# Antibody Fv design against an Aquabacterium helix-turn-helix protein

The target was a helix-turn-helix domain-containing protein from Aquabacterium sp. A7-Y.

Target sequence: MDVVEAFGEVLRAERLQRQLTQGDLALRAGLHLQHISKIERGDSGPTLVTVFALADALELSVPALMELVVRKISSGRRASRDK

Starting heavy (HC) and light (LC) chains, each numbered sequentially: VH: QVQLVQSGAEVKKPGESVKVSCKASGYTFTKRFLHWVRQAPGQGLEWMGWILPQNGVTQYNEKFKGRVTITADKSTSTAYMELSSLRSEDTAVYYCARLTNDKAYWGQGTTVTVSS VL: DIQMTQSPSSLSASVGDRVTITCKASQNIYSFLAWYQQKPGKAPKLLISSASSLQSGVPSRFSGSGSGTDFTLTISSLQPEDFATYFCQQTLLMPFTFGQGTKVEIK

Computed backbone of the complex, before any changes:
Amino acid sequence: MDVVEAFGEVLRAERLQRQLTQGDLALRAGLHLQHISKIERGDSGPTLVTVFALADALELSVPALMELVVRKISSGRRASRDK
Amino acid sequence: QVQLVQSGAEVKKPGESVKVSCKASGYTFTKRFLHWVRQAPGQGLEWMGWILPQNGVTQYNEKFKGRVTITADKSTSTAYMELSSLRSEDTAVYYCARLTNDKAYWGQGTTVTVSS
Amino acid sequence: DIQMTQSPSSLSASVGDRVTITCKASQNIYSFLAWYQQKPGKAPKLLISSASSLQSGVPSRFSGSGSGTDFTLTISSLQPEDFATYFCQQTLLMPFTFGQGTKVEIK
């Protein structure tokens, strides 16, 4: 699984655990809704600045967010959408 | 600096409700999850739930679902936790807290005593 | 829910002793573990996040290690101000559960 796909899956899983809509996350991160949607689908890779903004919006440190991404790449498994 | 100031101690009877307030300062109240955690005498900590004040979205520990309601007033930067149908085992210190995976700021705690 | 089990429940130690407290998760939590210190009548204080990341202002005698299900808090040389109760917490999945605590008492 490539890093862009893995990041998108992790972002979606952590957002859903917090019961946030994509719009809620966009507002918190100071990003456009369409940008969140593209990132979650794996259609667009986030910039470094965007990674920091998303981590802050999820209330995760950047290292914690990236641990989830690295483990997603290693496992090749999709993040649970039911969480 | 982040500061969370809670309402004073409460003494209640079984079957009543209690509503604890938590006034936040030193950060953007609407943009941050605020947690509620309780601690029974001589016991460990128990996560009750959280709220995002921006849109009022909440999640609760299933143990308390149906009895706990967490709300926020954005205009006063104040969150509330209401616990209904109180029982003696609800006697505890109730904390509000701003918790992330790498930061923690706690209110001073509010003692709620439930006795006949 | 993820159960967090601490060991021991209490211990007695002298100033200067090395103290080790363990925490076991009922399922893999990767590195999503925090350690708190709590003194009587006070709110908990975060010491360590992400299993091993020491919080600013926390003395370097505190360290955390582990990943997966088994985690350790170590105090390398116990000081008088370290007599307290210590809690672990998993921060991966709601509800964010705590260990039952370990009381460190003066010998």
């Amino acid at each position: 699984m490539d890093v862009v796909e893995a990041f998108g899956e992790v972002l979606r899983a952590e957002r859903l655990q917090r019961q946030l809509t994509q719009g809620d996350l966009a507002l918190r991160a100071g990003l456009h809704l369409q940008h969140i949607s593209k990132i979650e689908r794996g259609d667009s890779g986030p910039t470094l600045v965007t990674v920091f903004a998303l981590a802050d919006a999820l209330e995760l440190s950047v290292p914690a967010l990236m641990e989830l991404v690295v483990r997603k790449i290693s496992s090749g498994r999709r993040a649970s959408r039911d969480k | 600096q982040v500061q969370l100031v809670q309402s004073g101690a409460e003494v209640k009877k079984p079957g009543e409700s209690v509503k604890v307030s938590c006034k936040a300062s030193g950060y953007t109240f609407t943009k941050r999850f605020l947690h509620w955690v309780r601690q029974a005498p001589g016991q460990g900590l128990e996560w009750m739930g959280w709220i995002l004040p921006q849109n009022g979205v909440t999640q609760y520990n299933e143990k308390f679902k149906g009895r706990v309601t967490i709300t926020a007033d954005k205009s006063t930067s104040t969150a509330y936790m209401e616990l209904s149908s109180l029982r003696s085992e609800d006697t505890a210190v109730y904390y509000c807290a701003r918790l992330t995976n790498d930061k923690a700021y706690w209110g001073q705690g509010t003692t709620v005593t439930v006795s006949s | 829910d993820i159960q967090m089990t601490q060991s021991p429940s209490s211990l007695s130690a002298s100033v200067g002793d090395r103290v080790t407290i363990t925490c076991k998760a009922s399922q893999n939590i990767y590195s999503f573990l925090a350690w708190y210190q709590q003194k009587p009548g006070k709110a908990p204080k975060l010491l360590i996040s992400s299993a091993s990341s020491l919080q600013s202002g926390v003395p370097s005698r505190f360290s955390g290690s582990g990943s997966g299900t088994d985690f350790t808090l170590t105090i390398s040389s116990l000081q008088p101000e370290d007599f307290a109760t210590y809690f672990c917490q998993q921060t991966l999945l709601m509800p964010f559960t705590f260990g039952q605590g370990t009381k460190v008492e003066i010998k």

All structures and outcomes described here were computed, and none was measured in an experiment.

## 1. LC position 92

For L to S at LC position 92, the predicted binding call was weaker than the starting design, which remained the current lead. This CDR-L3 leucine had only grazed target Q17 and L68. The mutant had no reliable pose, so the contacts could not explain the loss.

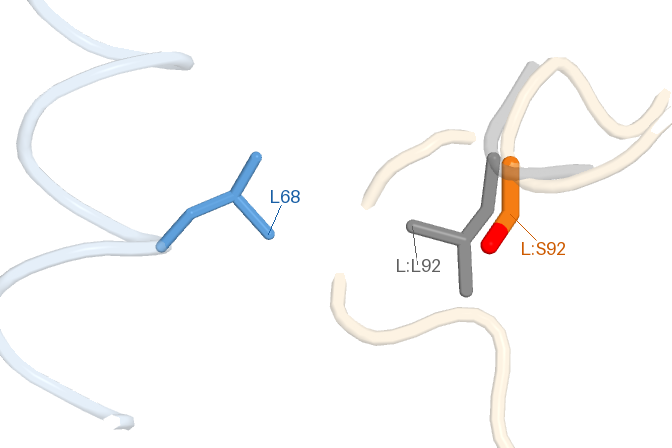
L to S at LC position 92 near target L68, with the old side chain gray, the new one orange and target residues blue. Here and below, any dashes link polar atoms that lie close in one sampled model; the text goes by what most predictions agree on, which may be fewer bonds.

## 2. LC position 92

It seemed that L to R at LC position 92 left predicted affinity higher. Arginine turned a marginal contact into a salt bridge with target E14 and packing against L68, although HC R98 lost its salt bridge to target E59. A long side chain with a charged tip probably served both neighbours, as leucine and serine could not. This mutant became the current lead.

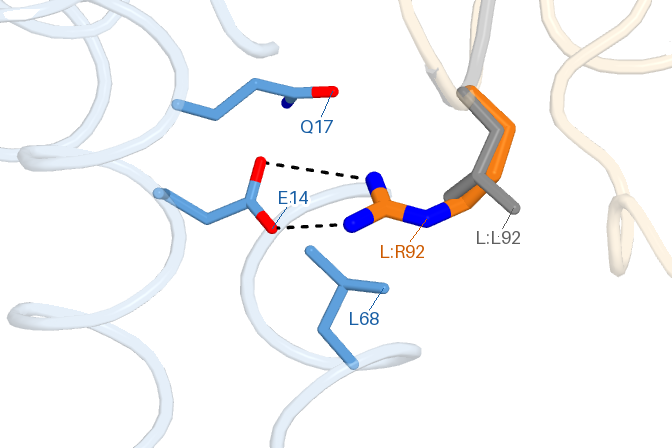
L to R at LC position 92, with target E14, Q17 and L68.

## 3. LC position 32

What F to Y at LC position 32 did was sharply reduce predicted binding. The CDR-L1 phenylalanine had rested on target A64 and L68, a nonpolar helical patch where a hydroxyl may have been unwelcome. No dependable pose emerged to check this, and the edit was dropped.

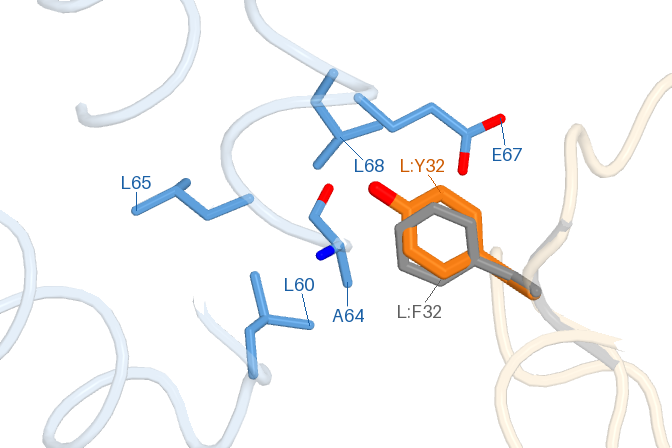
F to Y at LC position 32, overlaid on the earlier design's pose, with target L60, A64, L65, E67 and L68.

## 4. LC position 94

Where M to S was made at LC position 94, predicted affinity was roughly preserved. The CDR-L3 methionine had packed against target Q17, while serine made no lasting contact, suggesting that this packing contributed little. The current lead kept methionine.

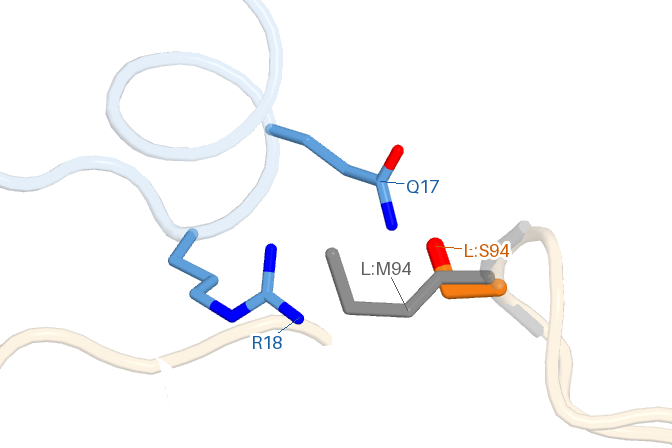
M to S at LC position 94, with target Q17 and R18.

## 5. HC position 101 and LC position 95

According to the structural model, N to D at HC position 101 together with P to S at LC position 95 increased binding. In CDR-H3, aspartate kept asparagine's packing on target L60 and both hydrogen bonds to S61. It added packing on S61 but gave up a backbone hydrogen bond with E59. Neither residue at LC 95, in CDR-L3, touched the target consistently.

Elsewhere, HC R32 gained a salt bridge and packing with target E59, and HC W50 replaced HC Q59 against target Q19. HC Q54 and N55 lost their respective contacts with target L27 and D24. Neither edit could be credited alone, and both entered the current lead.

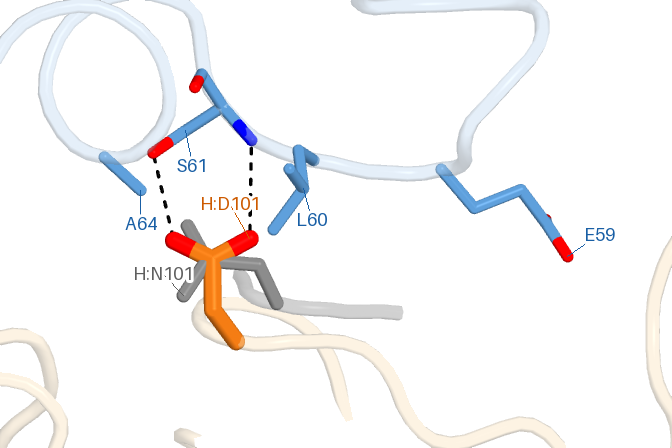
N to D at HC position 101, with target E59, L60, S61 and A64.

## 6. HC positions 33 and 98

For F to Y at HC position 33 with R to Y at HC position 98, the predicted call was much weaker than the current lead. F33, in CDR-H1, had packed on target R18 and E59 and hydrogen-bonded to E59 through its backbone. R98, in CDR-H3, had formed a salt bridge with E59. The mutant could not be placed reliably, and this pairing could not apportion the loss. Both edits were discarded.

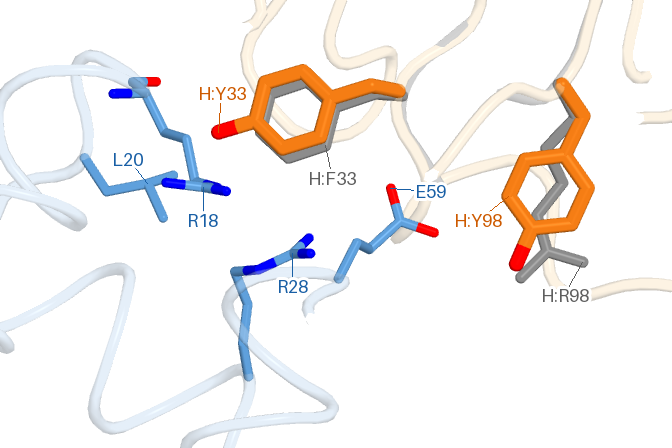
F to Y at HC position 33 and R to Y at HC position 98, overlaid on the earlier design's pose, with target R18, L20, R28 and E59.

## 7. HC position 57

V to N at HC position 57 appeared to leave predicted affinity higher. The CDR-H2 valine had only packed against target Q19. Asparagine kept that contact and added a hydrogen bond to the Q19 backbone, plausibly a better match for this polar loop residue. Nearby, HC Q54 gained packing and a hydrogen bond with target R28, and HC N55 recovered its bond to target D24. The HC R98 salt bridge lapsed. This mutant became the current lead.

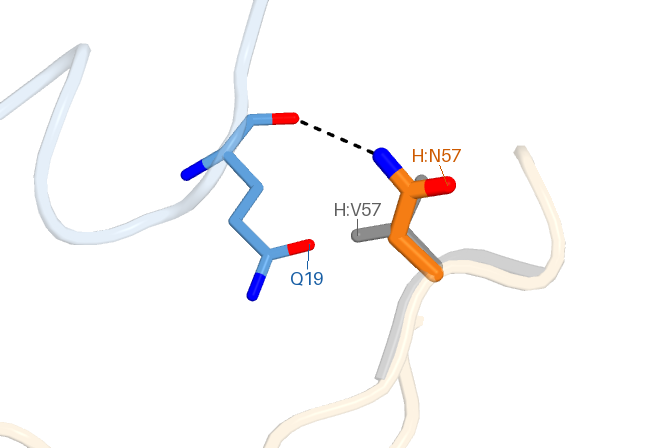
V to N at HC position 57, with target Q19.

## 8. HC position 98

What R to N at HC position 98 did was cut predicted binding severely. Arginine had made only slight contact with target E59 in the current lead, and the mutant gave no trustworthy pose, so contacts did not account for the drop. Arginine may have supported CDR-H3 or supplied useful charge near E59, consistent with mutant 6. It was retained.

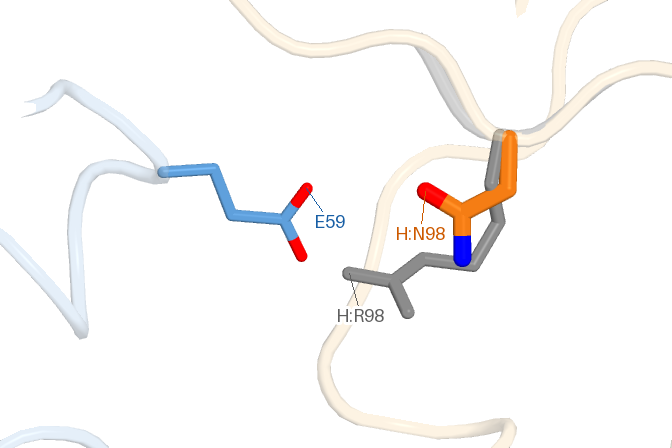
R to N at HC position 98, overlaid on the earlier design's pose, with target E59.

## 9. HC positions 100 and 101

With T to A at HC position 100 and D to S at HC position 101, predicted affinity slipped. Alanine still packed on target E59, as threonine had. Serine kept the contacts with target L60 and the S61 backbone and added a backbone bond with E59, but lost aspartate's packing and second hydrogen bond with S61. HC D102 moved against S61, while HC Q54 lost its bond to target R28. A looser hold on this loop may have mattered, though the edits were not separated. Neither was kept.

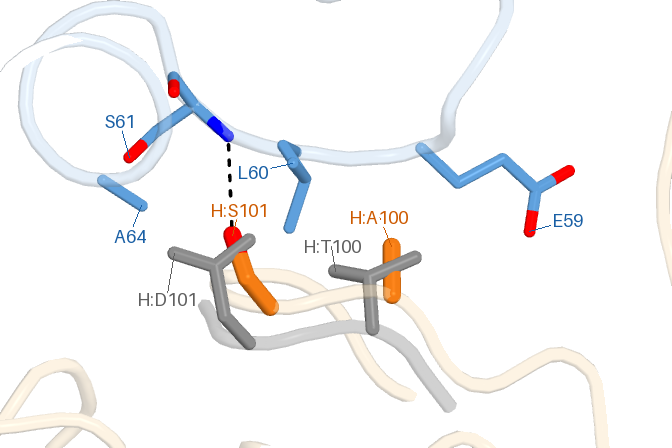
T to A at HC position 100 and D to S at HC position 101, with target E59, L60, S61 and A64.

## 10. LC position 32

In the structural model, F to D at LC position 32 greatly decreased binding. Aspartate only brushed target A64 and no longer packed on L68, and LC S31 lost its backbone bond to target E67. HC R98 regained its E59 salt bridge, but HC R32 came close to the like-charged target R28. A short, charged side chain was probably ill suited to this hydrophobic patch beside acidic E67. The current lead stood.

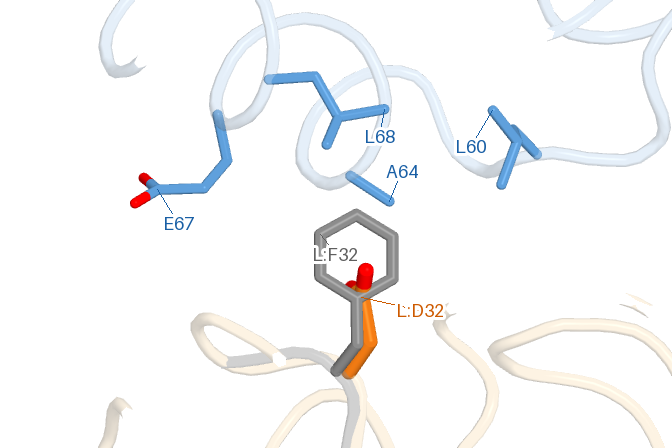
F to D at LC position 32, with target L60, A64, E67 and L68.

## 11. HC position 33

For F to Y at HC position 33, now alone, the predicted call was weaker than the current lead. Tyrosine kept phenylalanine's contacts and added a hydrogen bond to the backbone of target R18. However, HC R32 approached target R28, and repulsion between them may have offset the new bond. The edit was not adopted.

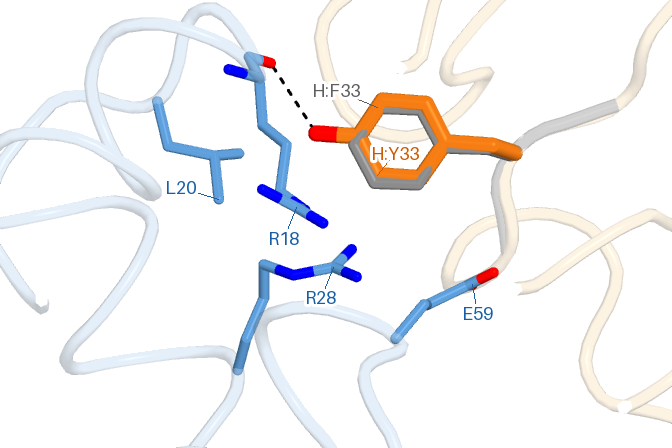
F to Y at HC position 33, with target R18, L20, R28 and E59.

## 12. HC position 32

It seemed that R to N at HC position 32 left predicted affinity far lower. This CDR-H1 arginine had formed salt bridges with target D56 and E59, bonded to the D56 backbone and packed on E59. The mutant had no credible pose, but a shorter, neutral side chain presumably could not serve both acids. Arginine stayed.

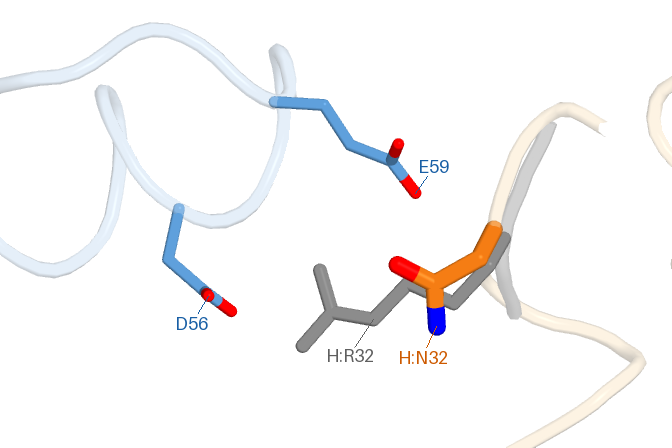
R to N at HC position 32, overlaid on the earlier design's pose, with target D56 and E59.

## 13. LC position 32

What F to Y at LC position 32 did, on this later lead, was reduce predicted binding, though less steeply than in mutant 3. Tyrosine kept the packing on target A64 and L68, added packing on E67 and hydrogen-bonded to the A64 backbone. These extra contacts did not explain the decline, which may have reflected the cost of burying a hydroxyl. The edit was again dropped.

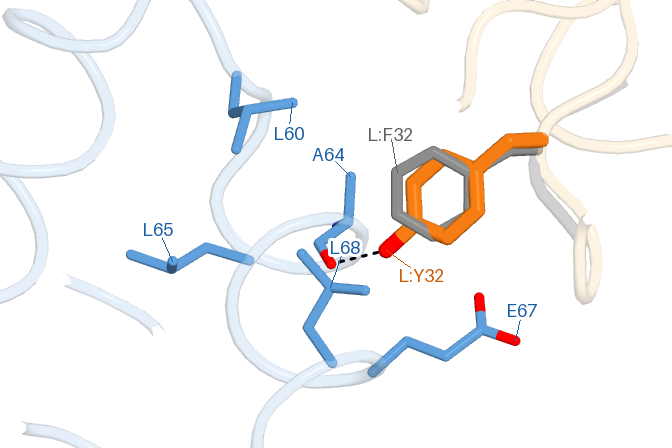
F to Y at LC position 32, with target L60, A64, L65, E67 and L68.

## 14. LC position 32

Where F to L was made at LC position 32, predicted affinity was about preserved. Leucine packed on target A64 but lost L68. Alongside the tyrosine and aspartate results, this suggested that nonpolar character mattered more than an aromatic ring. The current lead kept phenylalanine.

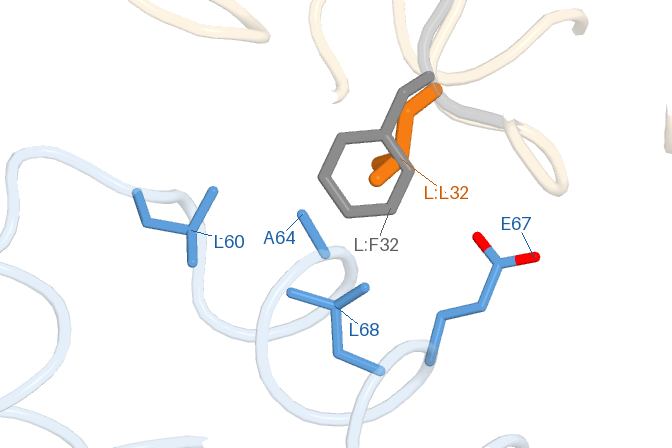
F to L at LC position 32, with target L60, A64, E67 and L68.

## 15. HC position 31

According to the model, K to R at HC position 31 left binding essentially unaffected. Both residues at this CDR-H1 site bonded to target R28 through their backbone. Arginine traded lysine's salt bridge with target D56 for packing on R28 and a bond to its backbone, while HC R98 regained its E59 salt bridge. The changes apparently balanced, and lysine stayed.

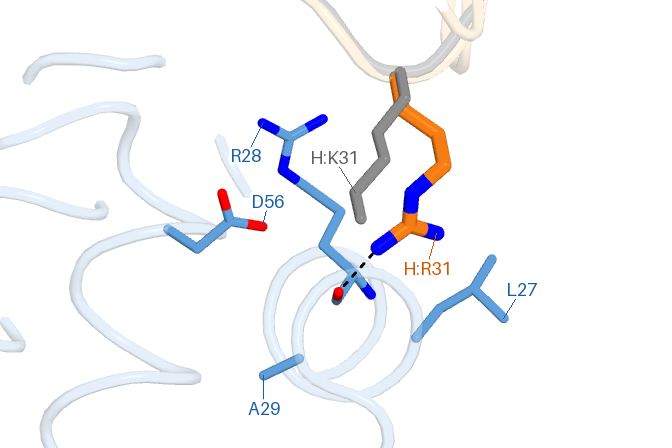
K to R at HC position 31, with target L27, R28, A29 and D56.

## 16. HC position 33

For F to A at HC position 33, the predicted call was weaker than the current lead. Alanine kept the backbone bond to target E59 but lost the packing on R18 and E59. HC R32 also lost its E59 salt bridge and neared target R28. New contacts from HC L52 to target L20 and HC N55 to the target Q19 backbone evidently did not compensate. Since tyrosine also brought R32 near R28, phenylalanine may have helped position its neighbour. It was retained.

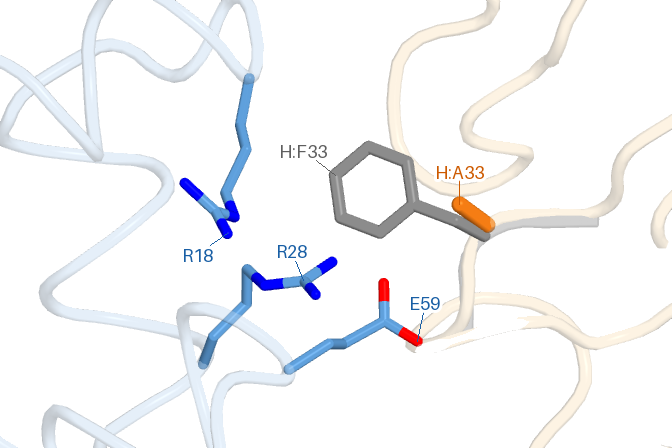
F to A at HC position 33, with target R18, R28 and E59.

## The final design

Mutant 7 was the best overall, with a confidently modelled interface and predicted binding far better than the start. It carried L to R at LC position 92, P to S at LC position 95, N to D at HC position 101 and V to N at HC position 57.

Final sequences: VH: QVQLVQSGAEVKKPGESVKVSCKASGYTFTKRFLHWVRQAPGQGLEWMGWILPQNGNTQYNEKFKGRVTITADKSTSTAYMELSSLRSEDTAVYYCARLTDDKAYWGQGTTVTVSS VL: DIQMTQSPSSLSASVGDRVTITCKASQNIYSFLAWYQQKPGKAPKLLISSASSLQSGVPSRFSGSGSGTDFTLTISSLQPEDFATYFCQQTRLMSFTFGQGTKVEIK

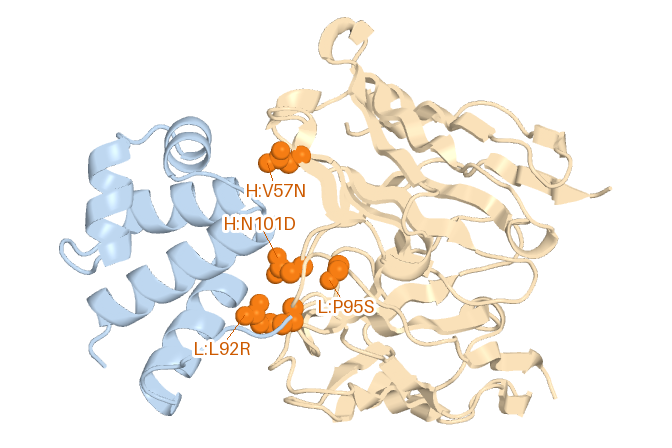
The whole final complex, with the target pale blue, the binder pale orange and side chains that differ from the start as orange spheres.

## What the target wanted from a binder

The predictions favored positive charge facing the target's acids: HC R32 at D56 and E59, and LC R92 at E14. HC R98 was worth keeping despite its intermittent salt bridge. Nonpolar side chains suited two sites, with phenylalanine at HC 33 against target R18 and E59, and phenylalanine or leucine at LC 32 by target A64. The target's loops took polar partners, HC N57 at Q19 and HC D101 at S61, although D101 was never tested alone. HC 31 accepted either lysine or arginine, and LC 94 tolerated serine.

The predictions argued against removing those three arginines, shrinking HC 33 to alanine or putting an acid at LC 32. They also disfavored tyrosine at HC 33 and LC 32, even where it added a hydrogen bond.